Mutational analysis of a nanobody against a putative 5-formyltetrahydrofolate cyclo-ligase

The target is a putative 5-formyltetrahydrofolate cyclo-ligase from Actinomycetaceae, with the sequence: MVRSFDEAWARLGGPRLPALFLPLPTEPDLTWVVEAVPECLLPVVTIAGVPIEDPEWGLHRAGEALAAPSQWRPTDGSNPRRLAGPEGIARADVVVVPALAVDESGTRLGQGGGWYDRTLPHRRDGVPVLACVFDDEVREAGTLPREAHDVRVDGVITPSTFRLFDPV

The starting nanobody, numbered sequentially rather than by an antibody scheme, is: EVQLVESGGGLVQPGRSLTLSCAASGFTLEGLVAGWYRQAPGKQRELVAAIEDTVAIYADSVKGRFTISRDNAKNSIYLQMNSLRPEDTALYYCAAKDQSKRDPPYWGQGTQVTVSS

The two are predicted to dock like this:
């Protein structure tokens, strides 16, 4: 991911505040990038360890703990730089999202629940959305099912490459 | 046996330099991401630097002072630490990961760096 993110940053003009995520074990490990960027937005997904429904964001600064046993966690409501509500994404100048798969038309297959689909409309106009997936999770254009409310991704970052899809 | 072994730590005065080394055995570092983390007493472990092919990334606190490099022939990475400060005092760990796979990273046991008058 280090090399492919460096390529993406060069093509995108050096984003200053990316929206990233902490990967599940089944997702590409971008933790090295989260730890290296001066600041990023991370999803806030729990309050006091209990899952929340509505999207929220929190600022993470390099050098801050990503895991227990701190008094607070970056992905919990205890984050002192929590941005209540889905509108916090408006600060991002690039958004990197997880997916189960993505096709070359920009359709992504998510885990369900529509978490990103509820926050992405609040991003500033022209801010790209990139799927972070493994190389074998990129499929031919038009092969994934698409719902009318799904937000399309503009490109993909994998362990081996970064690529912007053609406009539709 | 698969392992990463760090060396080169020690006690140095502020403003001095050290070079850390990390040698891999039982697997090949070429094609992997590899890097250095550090953990000071009472603090969380933090990234210092990482390298994949020729691309290096650095924590802001070390940019311009530290340089990561890789020697594939020696199956090793290095951390050149210049202009050392007391806040660089930590246990320094080597880590490596195949980014194309879902397996966890390999970790070394660490080497102590102490920067003190």
């Amino acid at each position: 991911m280090v090399r492919s993110f460096d390529e993406a940053w060069a093509r995108l003009g050096g984003p200053r505040l990316p929206a990233l995520f902490l990967p599940l074990p089944t997702e590409p490990d971008l933790t090295w990038v989260v730890e290296a960027v001066p600041e990023c937005l991370l999803p806030v997904v729990t309050i006091a360890g209990v899952p929340i429904e509505d999207p929220e964001w929190g600022l993470h600064r390099a050098g801050e703990a990503l895991a227990a046993p701190s008094q607070w966690r970056p992905t919990d409501g205890s984050n002192p730089r929590r941005l209540a509500g889905p509108e916090g994404i408006a600060r991002a100048d690039v958004v990197v999202v997880p997916a189960l798969a993505v096709d070359e038309s920009g359709t992504r297959l998510g885990q369900g629940g529509g978490w990103y689909d509820r926050t992405l409309p609040h991003r500033r106009d022209g801010v790209p959305v990139l799927a972070c997936v493994f190389d074998d999770e990129v499929r031919e254009a038009g092969t994934l099912p698409r719902e009318a409310h799904d937000v399309r991704v503009d490109g993909v970052i994998t362990p081996s490459t970064f690529r912007l899809f053609d406009p539709v | 046996e698969v392992q990463l072994v760090e060396s080169g730590g020690g006690l140095v005065q502020p403003g001095r330099s050290l070079t850390l080394s990390c040698a891999a055995s039982g697997f090949t570092l070429e094609g992997l991401v590899a890097g250095w983390y550090r953990q000071a007493p009472g603090k969380q472990r933090e990234l210092v630097a990482a390298i994949e092919d020729t691309v290096a990334i650095y924590a802001d606190s070390v940019k311009g002072r530290f340089t990561i490099s890789r020697d594939n022939a020696k199956n090793s990475i290095y951390l050149q630490m210049n202009s050392l400060r007391p806040e660089d005092t930590a246990l320094y760990y080597c880590a490596a990961k195949d980014q194309s796979k879902r397996d966890p990273p390999y970790w070394g046991q660490g080497t102590q760096v102490t920067v003190s008058s």

All structures and effects on binding described here come from computation, not from experiment.

The first round tests Glu52Arg in the binder's CDR2, where the glutamate lies against the target's Val2 and Arg3 and hydrogen-bonds to their backbone. The variant is predicted to perform far worse than the starting design, which serves as the reference until bettered. It cannot be placed reliably on the target. Arginine probably fails to replace the carboxylate as a hydrogen-bond acceptor, and may also repel Arg3.

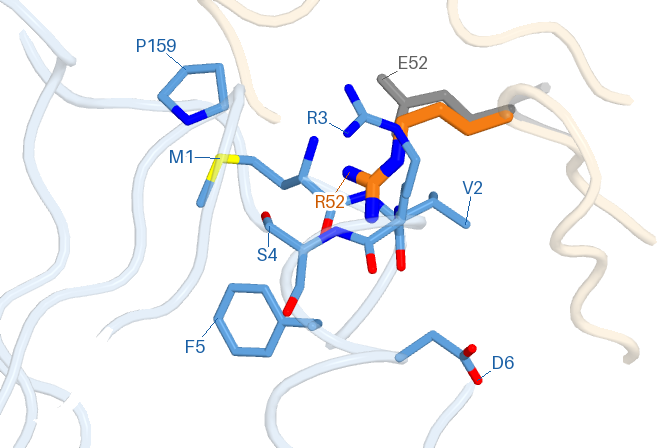
Glu52Arg overlaid on the reference pose, with the old side chain gray, the new one orange and target residues, including Val2 and Arg3, blue. The close-ups each come from a single predicted structure, whose polar contacts are dashed; the text goes by what most predictions agree on, which may be fewer bonds.

Gln99Ile changes a CDR3 residue that contacts the target's Met1 and hydrogen-bonds to its backbone. Predicted affinity goes down. Isoleucine touches Met1 and the target's Pro159, but the hydrogen bond disappears, as does the contact between binder Val33 and target Val2. Its branched shape may fit too poorly to compensate.

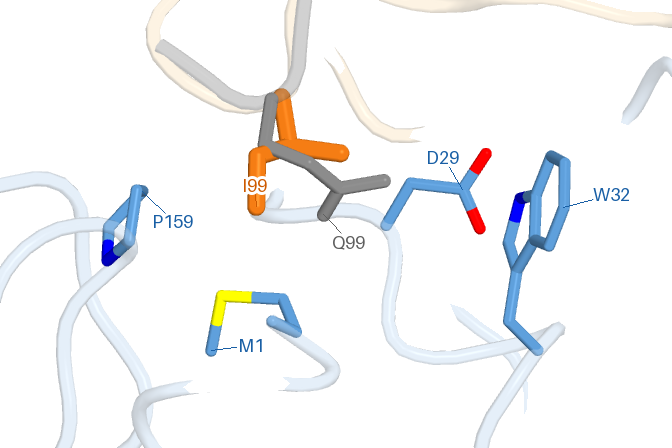
Gln99Ile beside the target's Met1, Asp29, Trp32 and Pro159.

Tyr58Trp enlarges a CDR2 side chain that only grazes the target's Ala36. Checked in silico, the mutation makes little difference. Tryptophan has the same marginal contact, which suggests that the larger ring finds no further surface to cover.

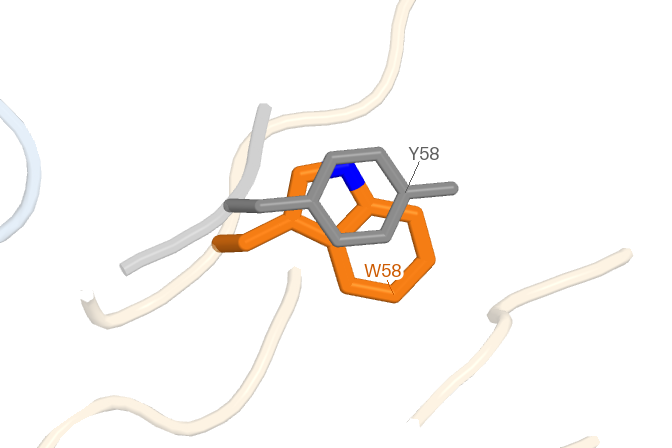
Tyr58Trp, with no target residue near enough to be drawn.

Arg102Ser shortens a CDR3 residue that rests on the target's Phe134 and forms a salt bridge with its Glu137. The mutation leaves the nanobody a weaker predicted binder. Serine merely brushes target Pro25, and binder Asp53 loses its packing against target Arg3. The position probably depends on the reach and charge of arginine.

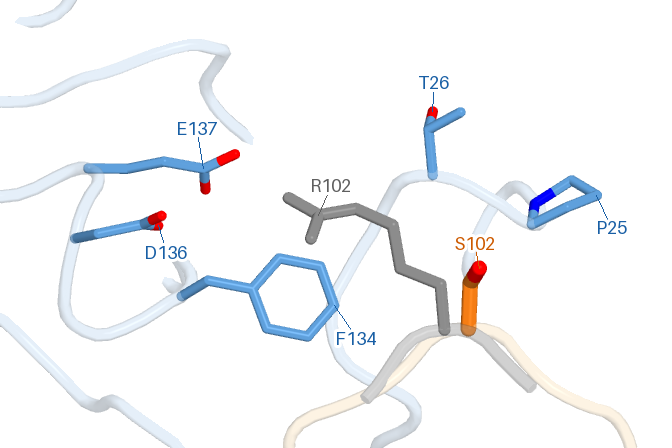
Arg102Ser with the target's Pro25, Thr26, Phe134 and Glu137.

Tyr58Ala removes the CDR2 ring that skims the target's Ala36. Following this mutation, the nanobody is expected to bind about as strongly as before, and tyrosine is retained. Alanine makes no persistent contact with the target. Since both enlargement and truncation are neutral, this side chain appears to contribute little.

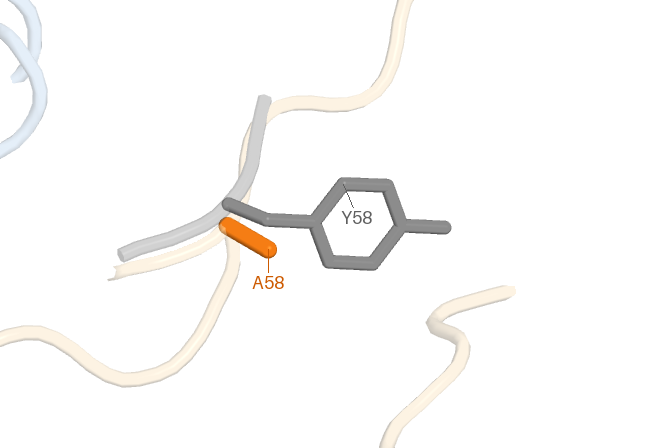
Tyr58Ala, with no target residue close enough to show.

Ile57Tyr alters a CDR2 residue nestled against the target's Val2, Trp32 and Ala36. With tyrosine in place, the nanobody is predicted to bind far worse. No dependable binding geometry emerges, so the new contacts are unknown. A long, rigid ring ending in a hydroxyl plausibly fits badly on a nonpolar patch that accommodates isoleucine.

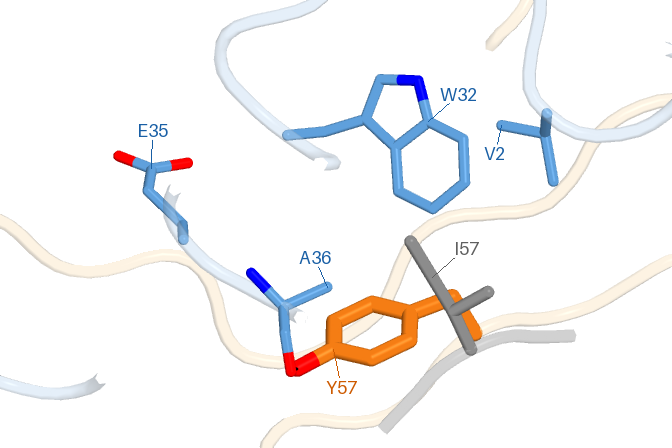
Ile57Tyr among the target's Val2, Trp32, Glu35 and Ala36.

Glu52Tyr puts a neutral aromatic residue in place of the CDR2 glutamate that bonds to the backbone of target Val2 and Arg3. Against the target, the variant performs far worse than the reference in the calculation, and its position is uncertain. Because tyrosine and arginine both fare badly, loss of the carboxylate or added bulk is a likelier common cause than charge repulsion.

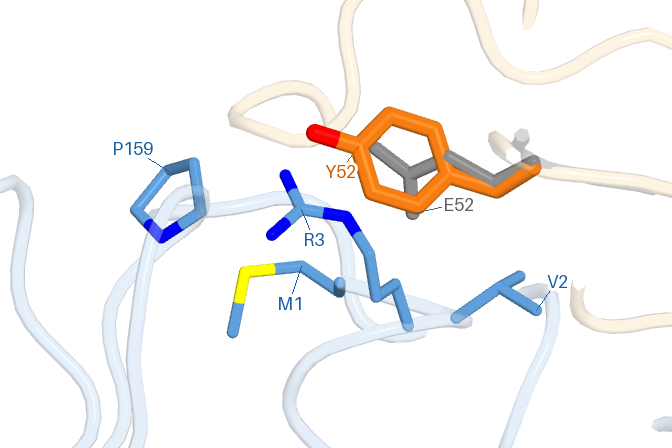
Glu52Tyr overlaid on the reference pose, near the target's Met1, Val2 and Arg3.

Ala50Leu extends a small CDR2 side chain that touches the target's Trp32. Predicted affinity rises, and the variant becomes the reference. Leucine contacts both Trp32 and the target's Val2. Binder residues Val33 and Tyr37 lose contact with Trp32, and Tyr37 also loses its hydrogen bond to target Glu35. Fuller coverage of the nonpolar patch by leucine seems to outweigh these losses.

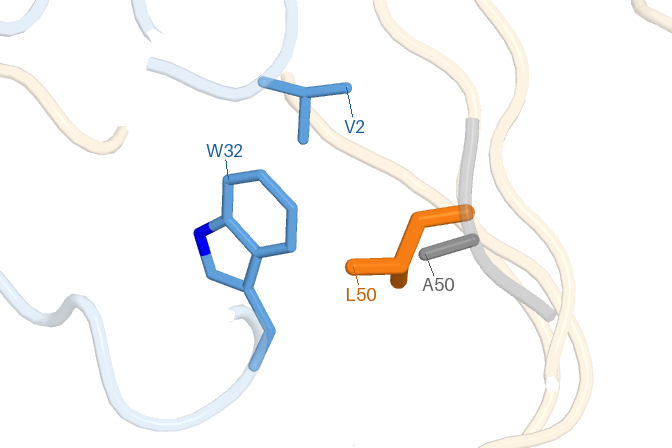
Ala50Leu beside the target's Val2 and Trp32.

On the Leu50 background, Lys97Tyr replaces a CDR3 lysine that makes only glancing contact with the target's Asp29. In silico, this looks like a large step down, and the variant has no trustworthy placement. So light a contact does not explain the size of the loss, although removing a positive charge near Asp29 or crowding by the ring could contribute.

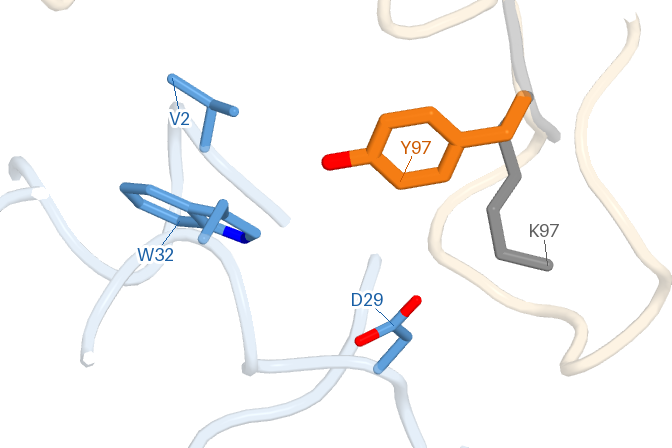
Lys97Tyr overlaid on the reference pose, with the target's Val2, Asp29 and Trp32.

Gln99Met exchanges the CDR3 glutamine, which touches and hydrogen-bonds to target Met1, for a nonpolar residue of similar length. The mutation yields a stronger predicted binder and joins Leu50 in the new reference. Methionine keeps the packing on Met1 without the hydrogen bond, while binder Arg102 gains contact with target Thr26. The bond is thus dispensable, and a flexible, unbranched chain may settle here in a way that isoleucine cannot.

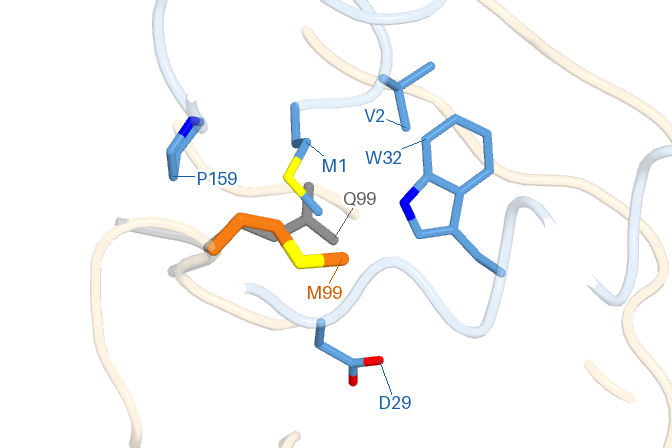
Gln99Met with the target's Met1, Val2, Asp29, Trp32 and Pro159.

Ser100Leu changes the neighbouring CDR3 residue, which lightly touches the target's Phe134 and Pro159. After this mutation, modelled binding is weaker than that of the reference. Leucine lies against Pro159, but binder Arg102 no longer packs against target Thr26. The larger side chain may gain its own contact at the cost of shifting the loop.

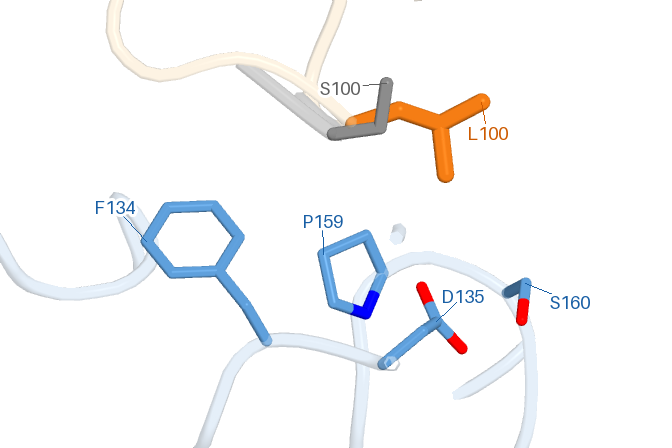
Ser100Leu near the target's Phe134, Asp135, Pro159 and Ser160.

Leu50Phe introduces a ring where the CDR2 leucine spans the target's Val2 and Trp32. With phenylalanine in place, the nanobody is expected to bind far worse. The ring retains only Trp32, and binder Arg102 loses both its packing on target Thr26 and a hydrogen bond to that residue's backbone. Binder Tyr37 gains packing and a hydrogen bond with target Glu35, without rescuing the variant. The ring is probably too large or too flat for the site.

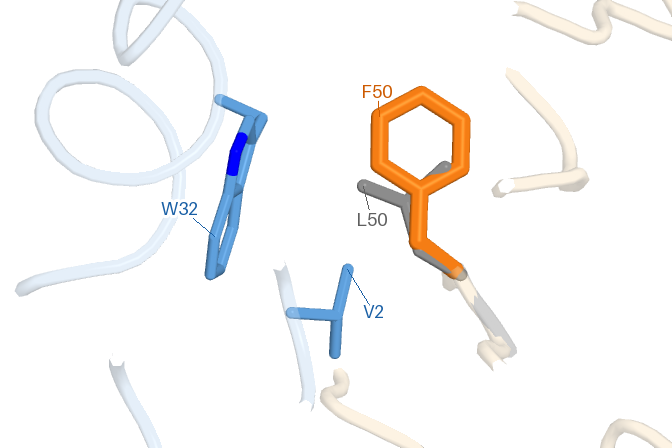
Leu50Phe beside the target's Val2 and Trp32.

Ser100Ile places a β-branched residue at the CDR3 position that skirts target Phe134 and Pro159. The variant is predicted to perform worse than the reference. Isoleucine touches these residues no more firmly than serine, while binder Arg102 loses its hydrogen bond and packing with target Thr26. As with leucine, bulk here appears to disturb a useful contact further along the loop.

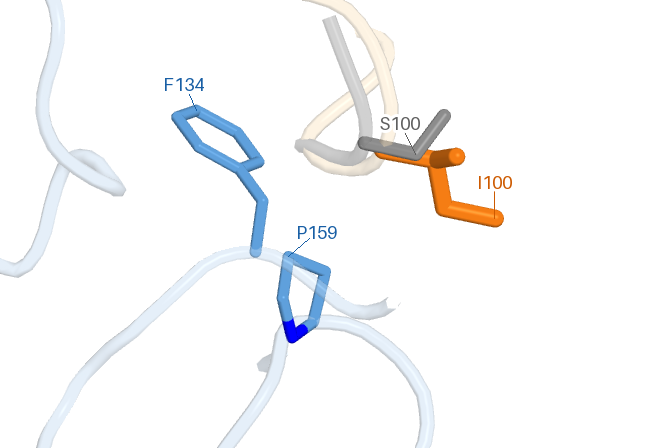
Ser100Ile with the target's Phe134 and Pro159.

Met99Leu shortens and branches the CDR3 side chain lying against the target's Met1. Computed affinity falls sharply. Leucine still contacts Met1, but binder Leu50 and Ile57 both lose target Val2. A hydrogen bond from binder Tyr37 to target Glu35 and a contact between binder Ser100 and target Pro159 appear instead. Together with the isoleucine result, this suggests that branching at position 99 changes how the nanobody sits over Val2.

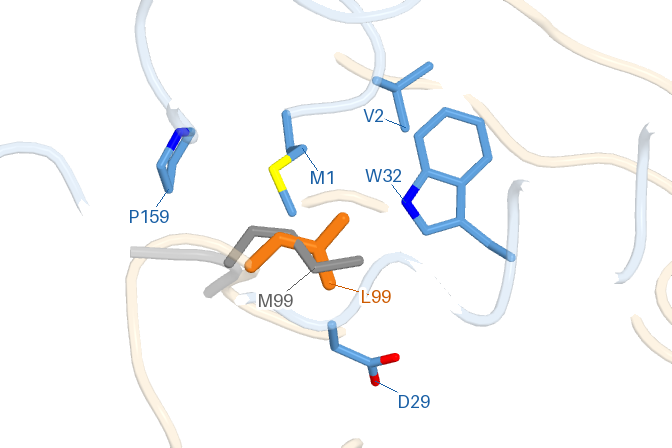
Met99Leu with the target's Met1, Val2, Trp32 and Pro159.

Leu50Ala restores the original CDR2 residue in place of the leucine touching target Val2 and Trp32, with Met99 retained. Following this reversion, the nanobody is predicted to bind far more weakly. Alanine has no lasting target contact, and binder Arg102 loses both interactions with target Thr26. Met99 therefore does not seem to substitute for the packing that leucine supplies.

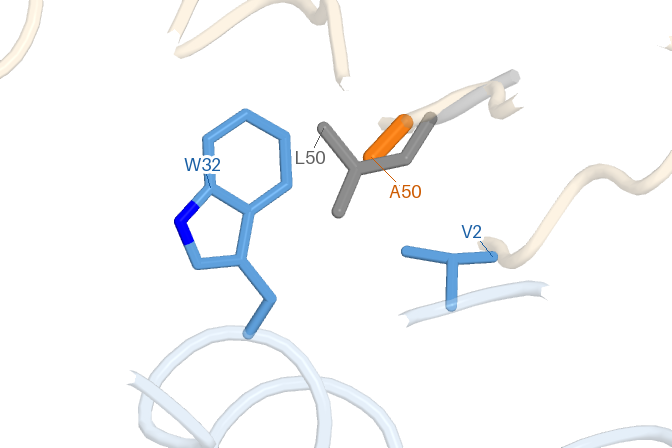
Leu50Ala beside the target's Val2 and Trp32.

The best design carries Ala50Leu and Gln99Met, has a confidently modelled interface and is predicted to bind far better than the starting nanobody. Its sequence is: EVQLVESGGGLVQPGRSLTLSCAASGFTLEGLVAGWYRQAPGKQRELVALIEDTVAIYADSVKGRFTISRDNAKNSIYLQMNSLRPEDTALYYCAAKDMSKRDPPYWGQGTQVTVSS

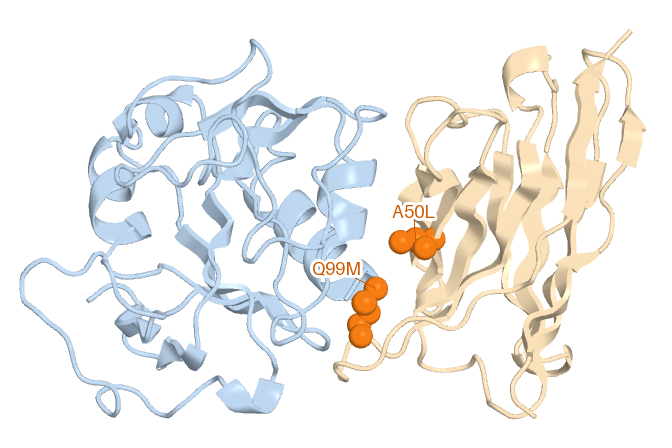
The whole final complex, with the target pale blue, the binder pale orange and the binder's Leu50 and Met99 side chains as orange spheres.

Overall, the predictions favor a binder that covers the target's Val2 and Trp32 with medium-sized aliphatic side chains, here Leu50 and Ile57, assisted by Val33 at Val2. At the start of the target chain they favor Glu52, which hydrogen-bonds to the backbone of Met1 through Arg3, and flexible, unbranched Met99 against Met1. In CDR3 they also favor long, positively charged residues: Lys97 beside target Asp29, and Arg102 reaching target Thr26, Phe134 and Glu137. The binder's Asp53 forms a salt bridge with target Arg3, and its Gln44, Leu47 and Val55 add packing, but these residues, like Val33, remain untested.

On the binder, the predictions disfavor the aromatic replacements tried at positions 50, 52, 57 and 97, charge reversal at 52, truncation at 50 or 102, and branched side chains at 99. Position 100 is better left as a small serine than made bulky and nonpolar, whereas position 58 tolerates both a larger and a smaller residue. Added hydrophobicity appears to help only where the side chain's shape fits the target and preserves the contacts around Val2 and Thr26.